Reading an antibody interface against a DUF523 protein

What is the target? It is a DUF523 domain-containing protein from Francisella, and the sequence shown may be only one of its domains. DUF marks a domain of unknown function.

Target: MFDTDNRSKRILFMSHCLLNQNAKLDHLASRPGALPLVMGEIINSGVGIVQMPCPELLGLGIDRQCVKDTTIDDIKSEKTRVAKLMANQKQLCVDLAKHVILQLKQYKKYNFEIVGILGVNMSPTCGVETTWADDQEVVGNGIFIKTLKEELAKENIQINFTGIIPPQIEDSVKRVKSFLKK

The binder is an antibody Fv, a heavy and a light variable domain. Residues are numbered sequentially along each chain, not by an antibody scheme.

Starting binder, heavy then light: VH: QVQLVQSGGEVKKPGASVKVSCKASGYTSDIYLDSWVRQAPGQGLEWMGWILNSGYRKNYEQKFQGRVTMTTDTSTGTAYMELRSLTSDDTAVYYCARLDAPGGDVGLFKGYPVWGQGTTVTVSS VL: DIQLTQSPDSLAVSLGERATINCKSSQSLLRSSSGKNYLAWYQQKPGQPPKLLIYWADKLESGVPDRFSGSGSGTDFTLTISSLQAEDVAVYYCQQGFGEPETFGGGTKVDIK

A model of the two together, with the target as the first chain:
């Protein structure tokens, strides 16, 4: 079944803000919307794209519950504040992870290839190799990526993960190229 | 539990390069960083830089910029440190040290609980 | 760069007596967002790699005897061995991880008197 038309049967799940930088914490959008060069590589590879929900937007709102305007100089402490607030959003992250896995399981039912899940390093929420704590980049998962890995493990599902840093355009393209070949 | 095993000692001439390997035996986290630290004979410890196990992020101490390259081979779980343009001042024991993020937990700096056995590099004419 | 100055350079202590080692940082190692001091203490014996004893200035690493303790905050830190044992003869180093480059103190040699 699903063998007679032009579908690739290859699926990539992406963190929300990689397709929509308007969802990012204030001061952190490096592009108007999506990442053109990264998206070019993804589109040319023929994968279907699934945008995951943004747990920060859904749990904390577009302003991340901020009480006053912030500046670029506040970015490190603002990311730490968001990380602390997201620690109280574990159940939301579980619910959103289950929604992602429901979709993923439908594709796996007919042996579609799940290429993987692409996150955003240095993010307290979507970090894969690195996340954010205590005003600094640290090794570890963001809370949503950690939750998604935990929920996938409960289903005995193995999926590849990697993260990119959107302002680091050349490195991001290189990582995506490598990730799409796996 | 986790043990870092480094490559064997080397004798080099001035102007040569050395590449030291570091590989975990036993269980290791999916996410970690490796730091490289050296110790000249009779001297203290000197931090050289770190690299994430994915290889995408690394940071070198200023005095080694341009002479050091740190890499990883994710298929074998091996970290490498290459130091070029060696002088007698580079004679030292070179250590790898690891900071883990087990289960994806946030890996704040705690110092390094796991160290390799050290690799002696001797630079002489 | 953050400089760490250890004192004394060496000390000799009788078995069962207290050994005290100081580490002074050129700037604060306290991160106000967490209240953590990013300072570690290591023990190094001849021909061996460093062994982590204390992290975040005062937290004892798993498997380290409780005669070792750390104290201090900001710029001034102390490693204490409450009752020196024969196996505690070593060089002790402090290390900061507040900023890069990560730096070590110059070391303190501890011997039995």
């Amino acid at each position: 079944m699903f063998d007679t038309d032009n579908r690739s049967k290859r699926i990539l799940f992406m963190s929300h803000c990689l397709l929509n930088q308007n969802a990012k914490l204030d001061h952190l959008a490096s592009r108007p919307g999506a990442l053109p060069l990264v998206m070019g590589e993804i589109i040319n590879s023929g994968v279907g794209i699934v945008q995951m929900p943004c747990p920060e937007l859904l749990g904390l709102g577009i302003d991340r519950q901020c009480v006053k305007d912030t500046t670029i100089d506040d970015i490190k402490s603002e990311k730490t504040r968001v990380a602390k607030l997201m620690a109280n959003q574990k159940q939301l992250c579980v619910d959103l992870a289950k929604h992602v896995i429901l979709q993923l399981k439908q594709y796996k039912k007919y042996n579609f290839e799940i290429v993987g899940i692409l996150g955003v390093n240095m993010s307290p929420t979507c970090g894969v190799e690195t996340t954010w704590a205590d005003d600094q980049e640290v090794v570890g998962n963001g809370i949503f990526i950690k939750t998604l890995k935990e929920e996938l493990a409960k289903e005995n599902i193995q999926i590849n993960f990697t993260g990119i840093i959107p302002p680091q355009i050349e490195d991001s393209v290189k990582r995506v190229k490598s990730f799409l070949k796996k | 539990q986790v043990q870092l095993v480094q490559s064997g000692g080397e004798v080099k001439k001035p102007g040569a390069s050395v590449k030291v390997s570091c590989k975990a035996s036993g269980y290791t986290s999916d996410i970690y960083l490796d730091s490289w630290v050296r110790q000249a004979p009779g001297q203290g410890l000197e931090w050289m830089g770190w690299i994430l196990n994915s290889g995408y992020r690394k940071n070198y101490e200023q005095k080694f910029q341009g002479r050091v390259t740190m890499t990883t081979d994710t298929s074998t779980g091996t970290a490498y440190m290459e130091l070029r343009s060696l002088t007698s001042d580079d004679t030292a024991v070179y250590y790898c040290a690891r900071l883990d993020a087990p289960g994806g937990d946030v890996g704040l700096f705690k110092g390094y609980p796991v160290w390799g056995q050290g690799t002696t590099v001797t630079v002489s004419s | 760069d953050i400089q760490l100055t250890q004192s004394p350079d060496s000390l000799a202590v009788s078995l069962g007596e207290r050994a005290t080692i100081n580490c002074k940082s050129s700037q604060s190692l306290l991160r106000s967002s967490s209240g953590k001091n990013y300072l570690a203490w290591y023990q190094q014996k001849p021909g061996q790699p460093p062994k982590l004893l204390i992290y975040w200035a005062d937290k004892l690493e798993s498997g380290v005897p409780d005669r070792f303790s750390g104290s201090g905050s900001g710029t001034d830190f102390t490693l204490t061995i409450s009752s020196l044992q024969a196996e505690d003869v070593a060089v002790y180093y402090c290390q900061q991880g507040f900023g890069e480059p990560e730096t070590f103190g110059g070391g303190t040699k501890v011997d039995i008197k």

Where does the binder sit? The site centres on target strand residues Thr130 to Val139, where small and greasy side chains such as Ala133, Val138 and Val139 lie among acidic ones such as Glu129, Asp134 and Glu137. Basic residues, Lys84, Lys146 and Arg175, stand around them. In the starting model, CDR-H1, H2 and H3 of the heavy chain cover the strands and the Lys146 side, while CDR-L1 of the light chain reaches Asp134, Gln136 and Lys84.

How is each change judged? Nothing here is measured in a laboratory: the structures are modelled, and each effect is called from the score a structure prediction model gives the interface. Each step changes the best design so far, called the reference.

1. Problem: Light Tyr38, in CDR-L1, is a large aromatic residue with a hydroxyl group. The mutation Y38T keeps a hydroxyl but removes the ring. Is the hydroxyl enough? Solution: No, the mutant is a far poorer predicted binder, and the reference stays. In the reference, Tyr38 hydrogen-bonds to target Asp134 and Gln136. The model cannot place the mutant reliably, so its new contacts are unknown. Threonine is probably too short to replace both bonds.

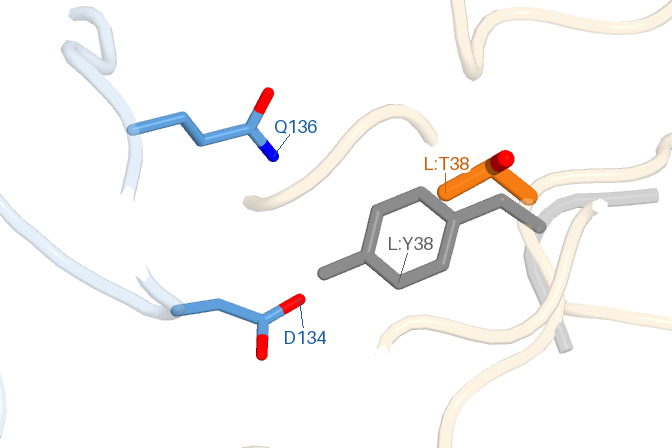
Light Y38T beside target Asp134 and Gln136, with the old side chain in gray, the new one in orange and the target's residues in blue. Throughout, dashed lines are the polar contacts of just the one model drawn; the text follows the consensus of the predictions, so the two can differ.

2. Problem: Light Ser33 is also in CDR-L1. The mutation S33V replaces a small polar side chain with a greasy one of similar size. Does polarity matter here? Solution: It seems to, since S33V is predicted to impair binding severely, and the reference is kept. Ser33 uses its backbone to hydrogen-bond with target Lys84 and its side chain to hydrogen-bond with Asp134. Valine's side chain cannot form a hydrogen bond, which may explain the loss, though the mutant has no trustworthy modelled position to inspect.

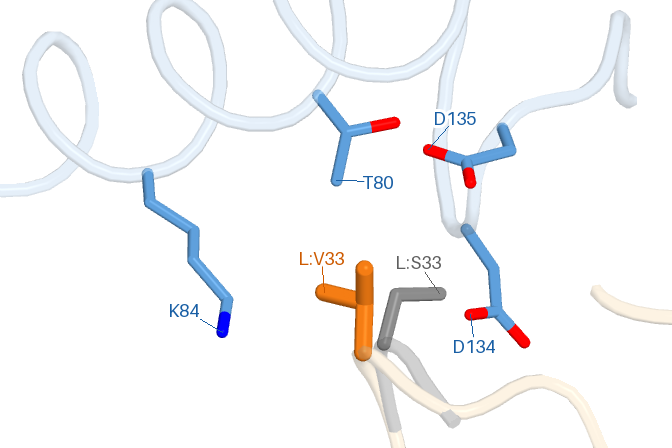
Light S33V near target Thr80, Lys84, Asp134 and Asp135.

3. Problem: Now the heavy chain. Leu108 lies in CDR-H3, and the mutation L108G strips its side chain away. Can the loop do without it? Solution: Apparently not: this is a far poorer predicted binder, so leucine remains in the reference. Leu108 rests against target Ala133, a small greasy residue. Glycine has no side chain to fill that place, a likely reason for the drop. Once again, the model settles on no dependable arrangement for the mutant.

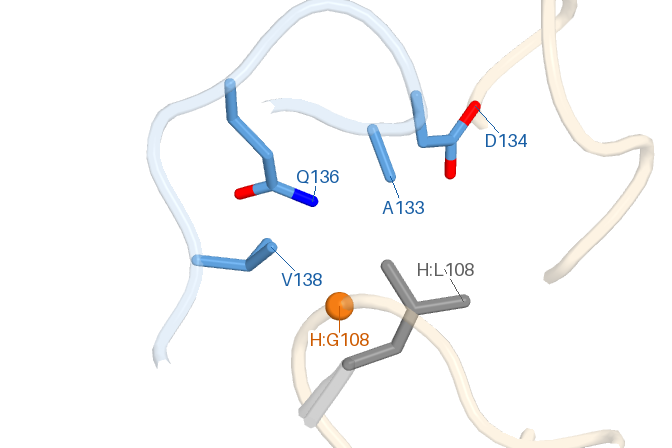
Heavy L108G, laid onto the earlier design's pose, with target Ala133, Asp134, Gln136 and Val138.

4. Problem: Heavy Gly104, also in CDR-H3, has no side chain at all. The mutation G104L adds a bulky greasy one. Is there an advantage in filling the space? Solution: Quite the opposite is predicted, with binding much impaired and the reference unchanged. Gly104 joins target Asn141 through a hydrogen bond from backbone to backbone, so the two chains run close together here. Leucine's bulk may not fit in so tight a spot, but the mutant's own contacts cannot be read, because its placement is unreliable.

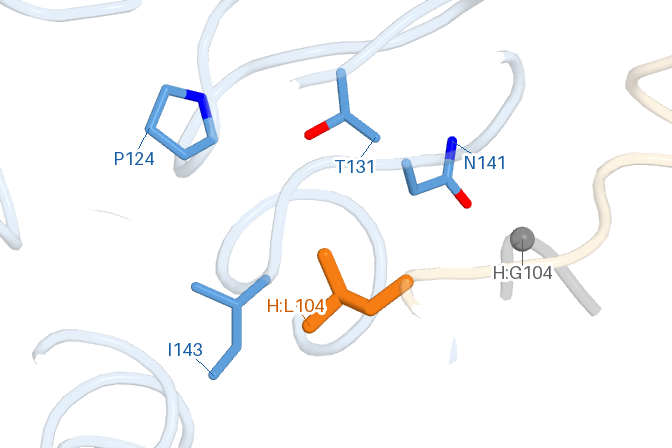
Heavy G104L, laid onto the earlier design's pose, with target Pro124, Thr131, Asn141 and Ile143.

5. Problem: Light Arg31, in CDR-L1, is long and positively charged. The mutation R31Q keeps a polar side chain but drops the charge. Will polarity alone do? Solution: R31Q is a poorer predicted binder, though the fall is smaller than in the steps above, and arginine stays. Its side chain hydrogen-bonds to the backbone of target Asp134 and lies against that residue. A positive charge suits an acidic neighbour, and glutamine has none to offer. Where glutamine itself would sit is left uncertain by the model.

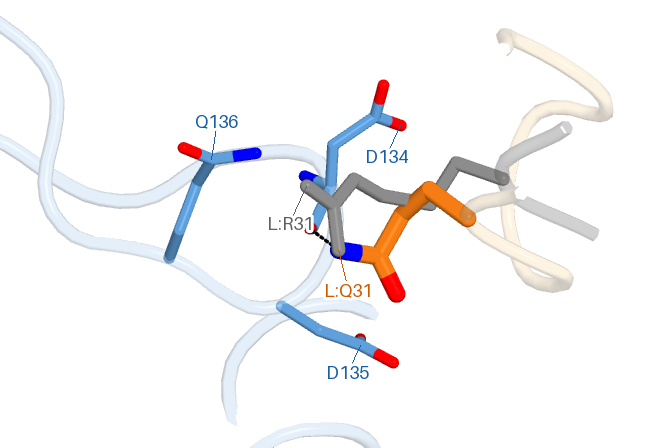
Light R31Q facing target Asp134, Asp135 and Gln136.

6. Problem: Heavy Gly107 is another glycine of CDR-H3. The mutation G107V gives it a branched, greasy side chain. Does added bulk hurt here, as it does at Gly104? Solution: It does not, for G107V is a better predicted binder and becomes the new reference. The hydrogen bond between the backbones of residue 107 and target Val139 is present before and after. Elsewhere, heavy Ala101 loses its touch on Val139, and light Arg31 loses its hydrogen bond to the Asp134 backbone. These contacts show losses but no gain, so they do not explain the improvement.

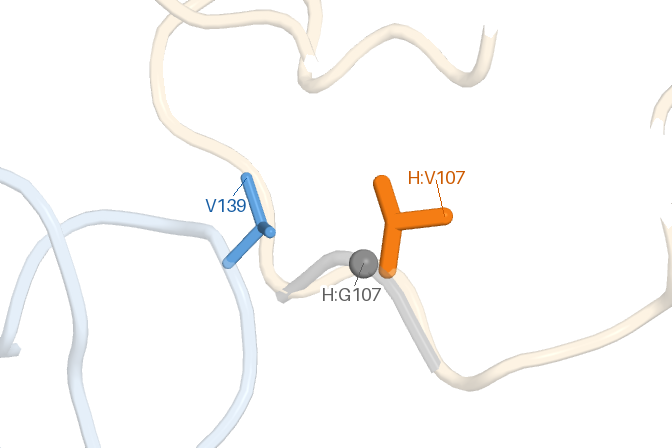
Heavy G107V next to target Val139.

7. Problem: Heavy Phe109, near the end of the same CDR-H3 stretch, is large and aromatic. The mutation F109P swaps it for compact proline. Is a big ring being thrown away? Solution: Little seems to be lost, because F109P is predicted to improve binding, and it is carried forward with G107V. Phe109 has no lasting contact with the target, whereas Pro109 rests on target Gln136. The smaller residue may simply fit better beside it. Light Arg31 also regains its hydrogen bond to the Asp134 backbone, while light Tyr38 gives up its packing against Gln136.

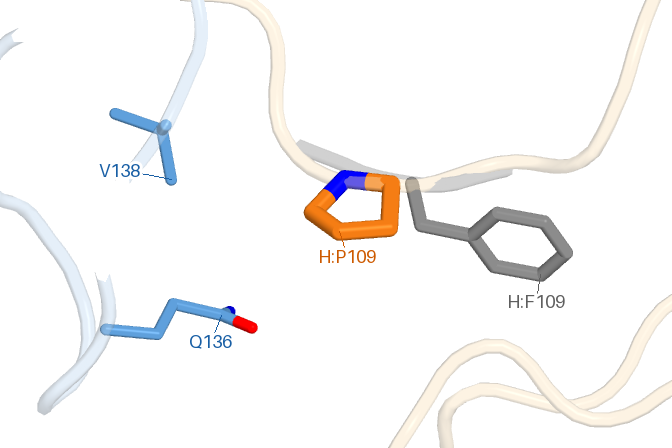
Heavy F109P with target Gln136 and Val138.

8. Problem: Heavy Ile31 is a greasy residue in CDR-H1. The mutation I31V shortens it by a single carbon. Can so small a trim be felt? Solution: Yes, I31V is a poorer predicted binder, and isoleucine is retained. Ile31 touches target Glu129, Val139 and Gly140; Val31 keeps the first two and loses Gly140, plausibly because it is shorter. Two contacts appear elsewhere, heavy Leu108 on Ala133 and a hydrogen bond from light Ser33 to Asp135, yet they do not rescue the result.

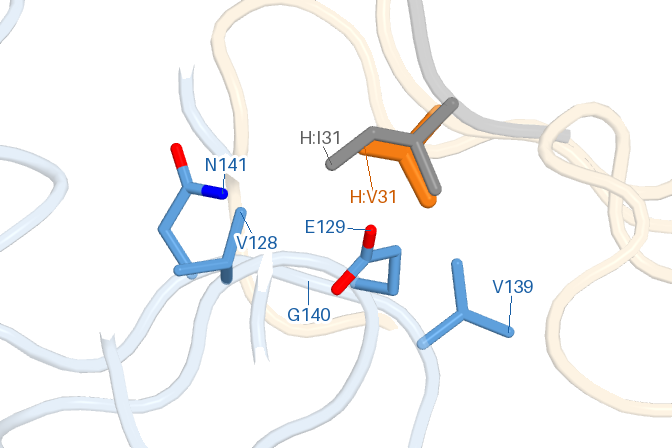
Heavy I31V among target Val128, Glu129, Val139, Gly140 and Asn141.

9. Problem: Heavy Val106 sits in CDR-H3 just before Val107. The mutation V106P puts a proline there. Does the loop tolerate it? Solution: More than that, V106P is a better predicted binder, and it joins G107V and F109P in the reference. At the position itself, contact shrinks: Val106 touches target Thr131 and Val138, Pro106 only Thr131. Elsewhere, heavy Leu52 meets Glu129, heavy Leu108 meets Ala133, and light Ser33 hydrogen-bonds to Asp135. The last two also appear with the unsuccessful I31V, so they cannot be the whole answer, and the cause stays open.

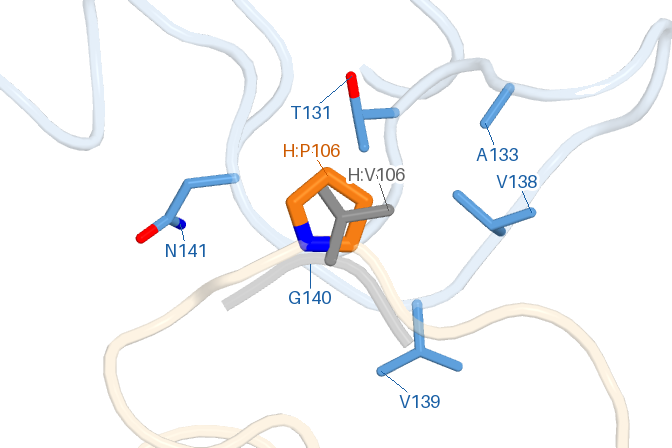
Heavy V106P with target Thr131, Ala133, Val138, Val139, Gly140 and Asn141.

10. Problem: Heavy Ser54, in CDR-H2, is small and polar. The mutation S54Y offers a much larger aromatic side chain that still carries a hydroxyl. Is more surface better? Solution: Not according to the prediction, which makes S54Y a poorer binder and leaves serine in place. Ser54 both packs against target Glu129 and hydrogen-bonds to it. Tyr54 keeps the packing but loses that bond, and its backbone now bonds to Arg175 instead. The small polar serine seems the better partner for the acidic Glu129.

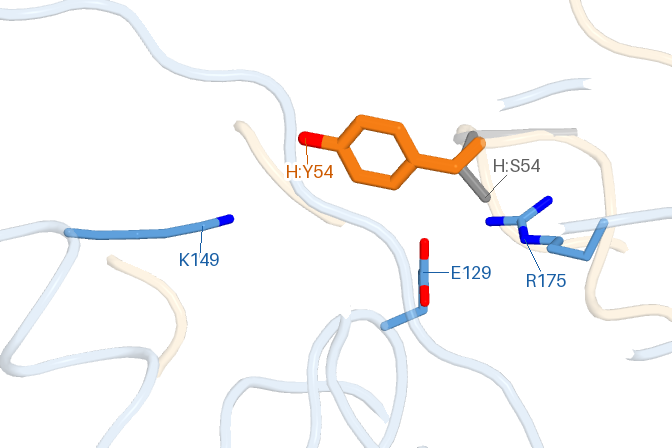
Heavy S54Y with target Glu129, Lys149 and Arg175.

11. Problem: What if the same position receives the largest side chain of all, through the mutation S54W? Solution: Binding is again predicted to be impaired, and Ser54 survives. Trp54 packs on target Glu129 and Arg175, and its backbone hydrogen-bonds to Arg175. Around it, heavy Ile31 gains Glu129, while heavy Leu52 trades Val139 for Thr130. Extra contact does not pay here. As with tyrosine, the hydrogen bond to Glu129 is gone, which may be the shared weakness.

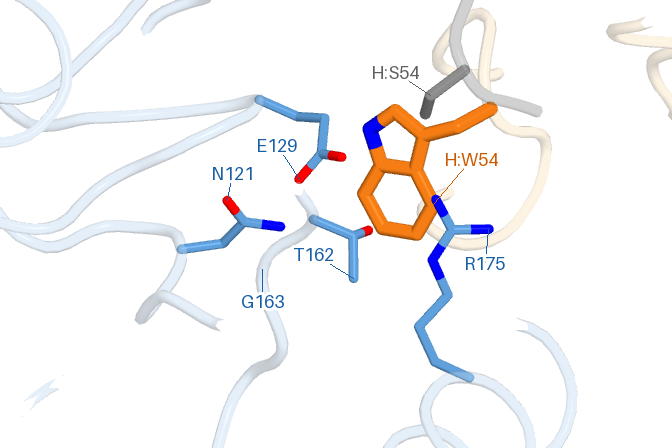
Heavy S54W with target Asn121, Glu129, Thr162, Gly163 and Arg175.

12. Problem: Heavy Leu52 is a greasy CDR-H2 residue. The mutation L52A cuts it down to a stub. Does the interface notice? Solution: Hardly, as predicted binding is about the same, and the reference is not replaced. Leu52 touches target Glu129 and Val139, and Ala52 keeps only Glu129. Heavy Ile31 also lets go of Gly140. In return, heavy Trp50 packs on Thr130 and Glu137, and heavy Tyr56 on Gly163. These neighbours may make up for the smaller side chain.

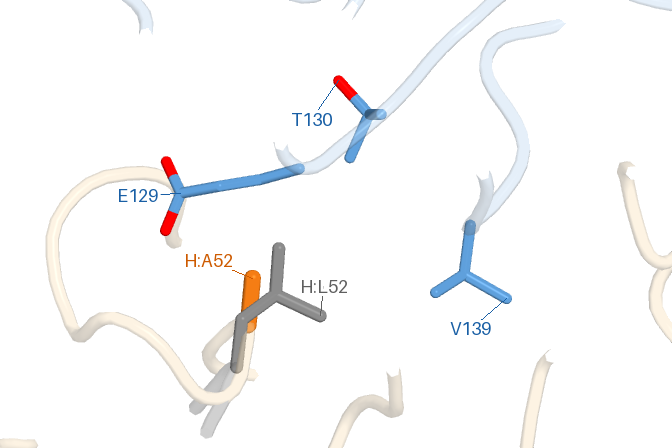
Heavy L52A with target Glu129, Thr130 and Val139.

13. Problem: Back to light Arg31, where glutamine has already been tried. The mutation R31Y brings an aromatic ring instead. Can a ring stand in for a charge? Solution: The prediction says no: R31Y is a poorer binder, and arginine stays. In the current reference, Arg31 packs on target Asp134 and Gln136 and hydrogen-bonds to Gln136. Tyr31 packs on both and on Asp135 too, but loses the hydrogen bond. Heavy Tyr56 also gains Glu129. Like glutamine, tyrosine lacks the positive charge that suits this acidic patch.

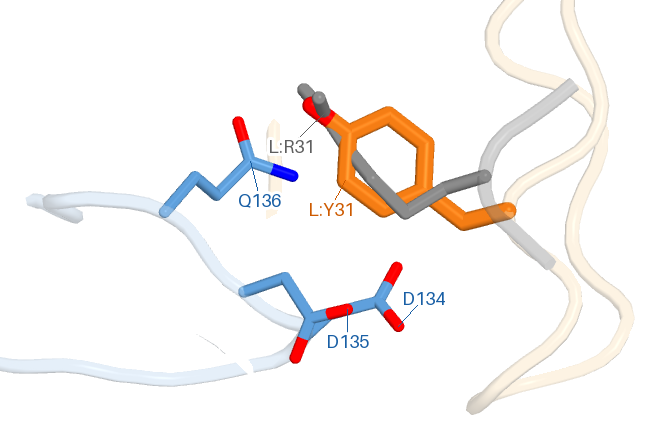
Light R31Y with target Asp134, Asp135 and Gln136.

14. Problem: Heavy Gly103, in CDR-H3, lies near a lysine of the target. The mutation G103D supplies a negative charge. Does opposite charge help? Solution: There is no real change in predicted binding, so glycine is kept. Gly103 makes only faint contact with target Asn141 and Lys146. Asp103 gains a hydrogen bond to Lys146, but through its backbone, not its new acidic side chain. That the charge goes unused may be why little is gained.

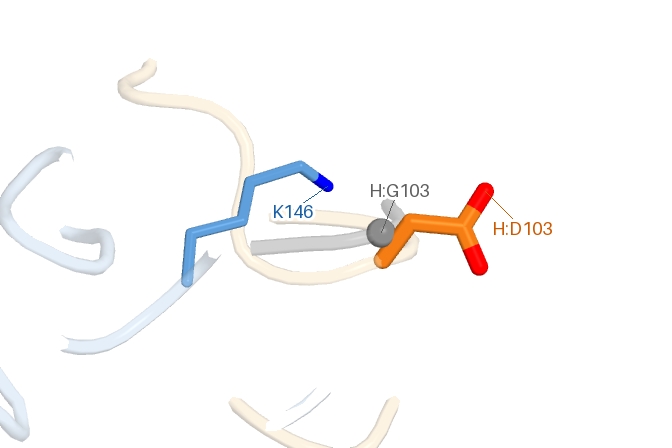
Heavy G103D with target Lys146.

15. Problem: Heavy position 109 returns, now as proline. The mutation P109Y restores an aromatic side chain, this time with a hydroxyl. Does the ring deserve a second chance? Solution: P109Y is a poorer predicted binder, and Pro109 remains. Proline's packing on target Gln136 disappears, and Tyr109 finds no lasting contact of its own. Heavy Leu108 gains Asp134, but heavy Ser54 loses its hydrogen bond to Glu129. As with the original phenylalanine, a large ring seems to suit this spot less well than compact proline.

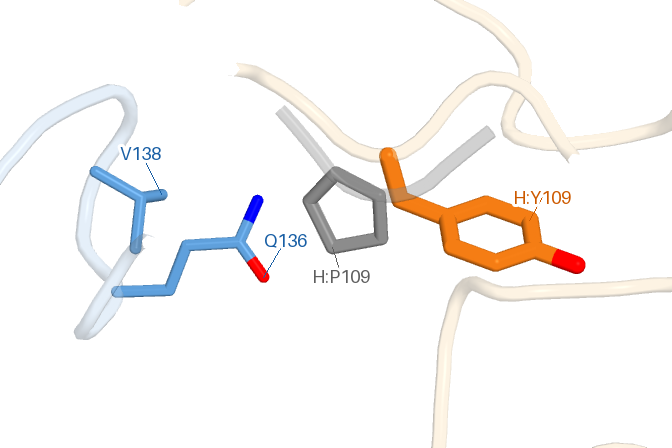
Heavy P109Y with target Gln136 and Val138.

Where does this leave the design? The best one carries three heavy-chain mutations, V106P, G107V and F109P, all in CDR-H3. Together they make it a far better predicted binder than the starting antibody.

Final binder, heavy then light: VH: QVQLVQSGGEVKKPGASVKVSCKASGYTSDIYLDSWVRQAPGQGLEWMGWILNSGYRKNYEQKFQGRVTMTTDTSTGTAYMELRSLTSDDTAVYYCARLDAPGGDPVLPKGYPVWGQGTTVTVSS VL: DIQLTQSPDSLAVSLGERATINCKSSQSLLRSSSGKNYLAWYQQKPGQPPKLLIYWADKLESGVPDRFSGSGSGTDFTLTISSLQAEDVAVYYCQQGFGEPETFGGGTKVDIK

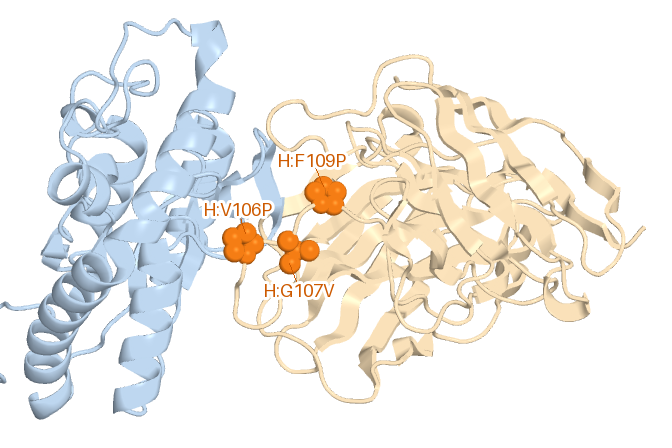
The whole final complex, with the target in pale blue, the binder in pale orange and the side chains that differ from the start as orange spheres.

What, then, does this target want from a binder? The predictions favor a light chain that meets the acidic patch at Asp134 with polar groups: tyrosine at 38, serine at 33, and a positively charged arginine at 31, where neither glutamine nor tyrosine serves as well. Across the strands, they favor greasy side chains of the right size on the heavy chain, with isoleucine at 31 and leucine at 108. Leu52 looks less critical, since alanine does about as well. Beside Glu129, small polar Ser54 is preferred to a large ring.

CDR-H3 asks for more care. Glycine is favored at 104, where the backbones meet, yet valine is favored over glycine at 107, so one glycine is no guide to another. Proline is preferred at 106 and 109, though only at 109 do the contacts suggest why. Two charge pairs, heavy Arg57 with Glu137 and heavy Asp105 with Lys146, are present in both the first and final models; no step tests them, so keeping them is merely sensible.

What is best avoided? The predictions speak against greasy side chains where the light chain bonds to Asp134, against bulk at heavy 104, and against large rings at heavy 54 and 109. They also warn against counting contacts, because a mutation can gain several and still be a poorer predicted binder. Whether any of these designs truly binds remains unknown.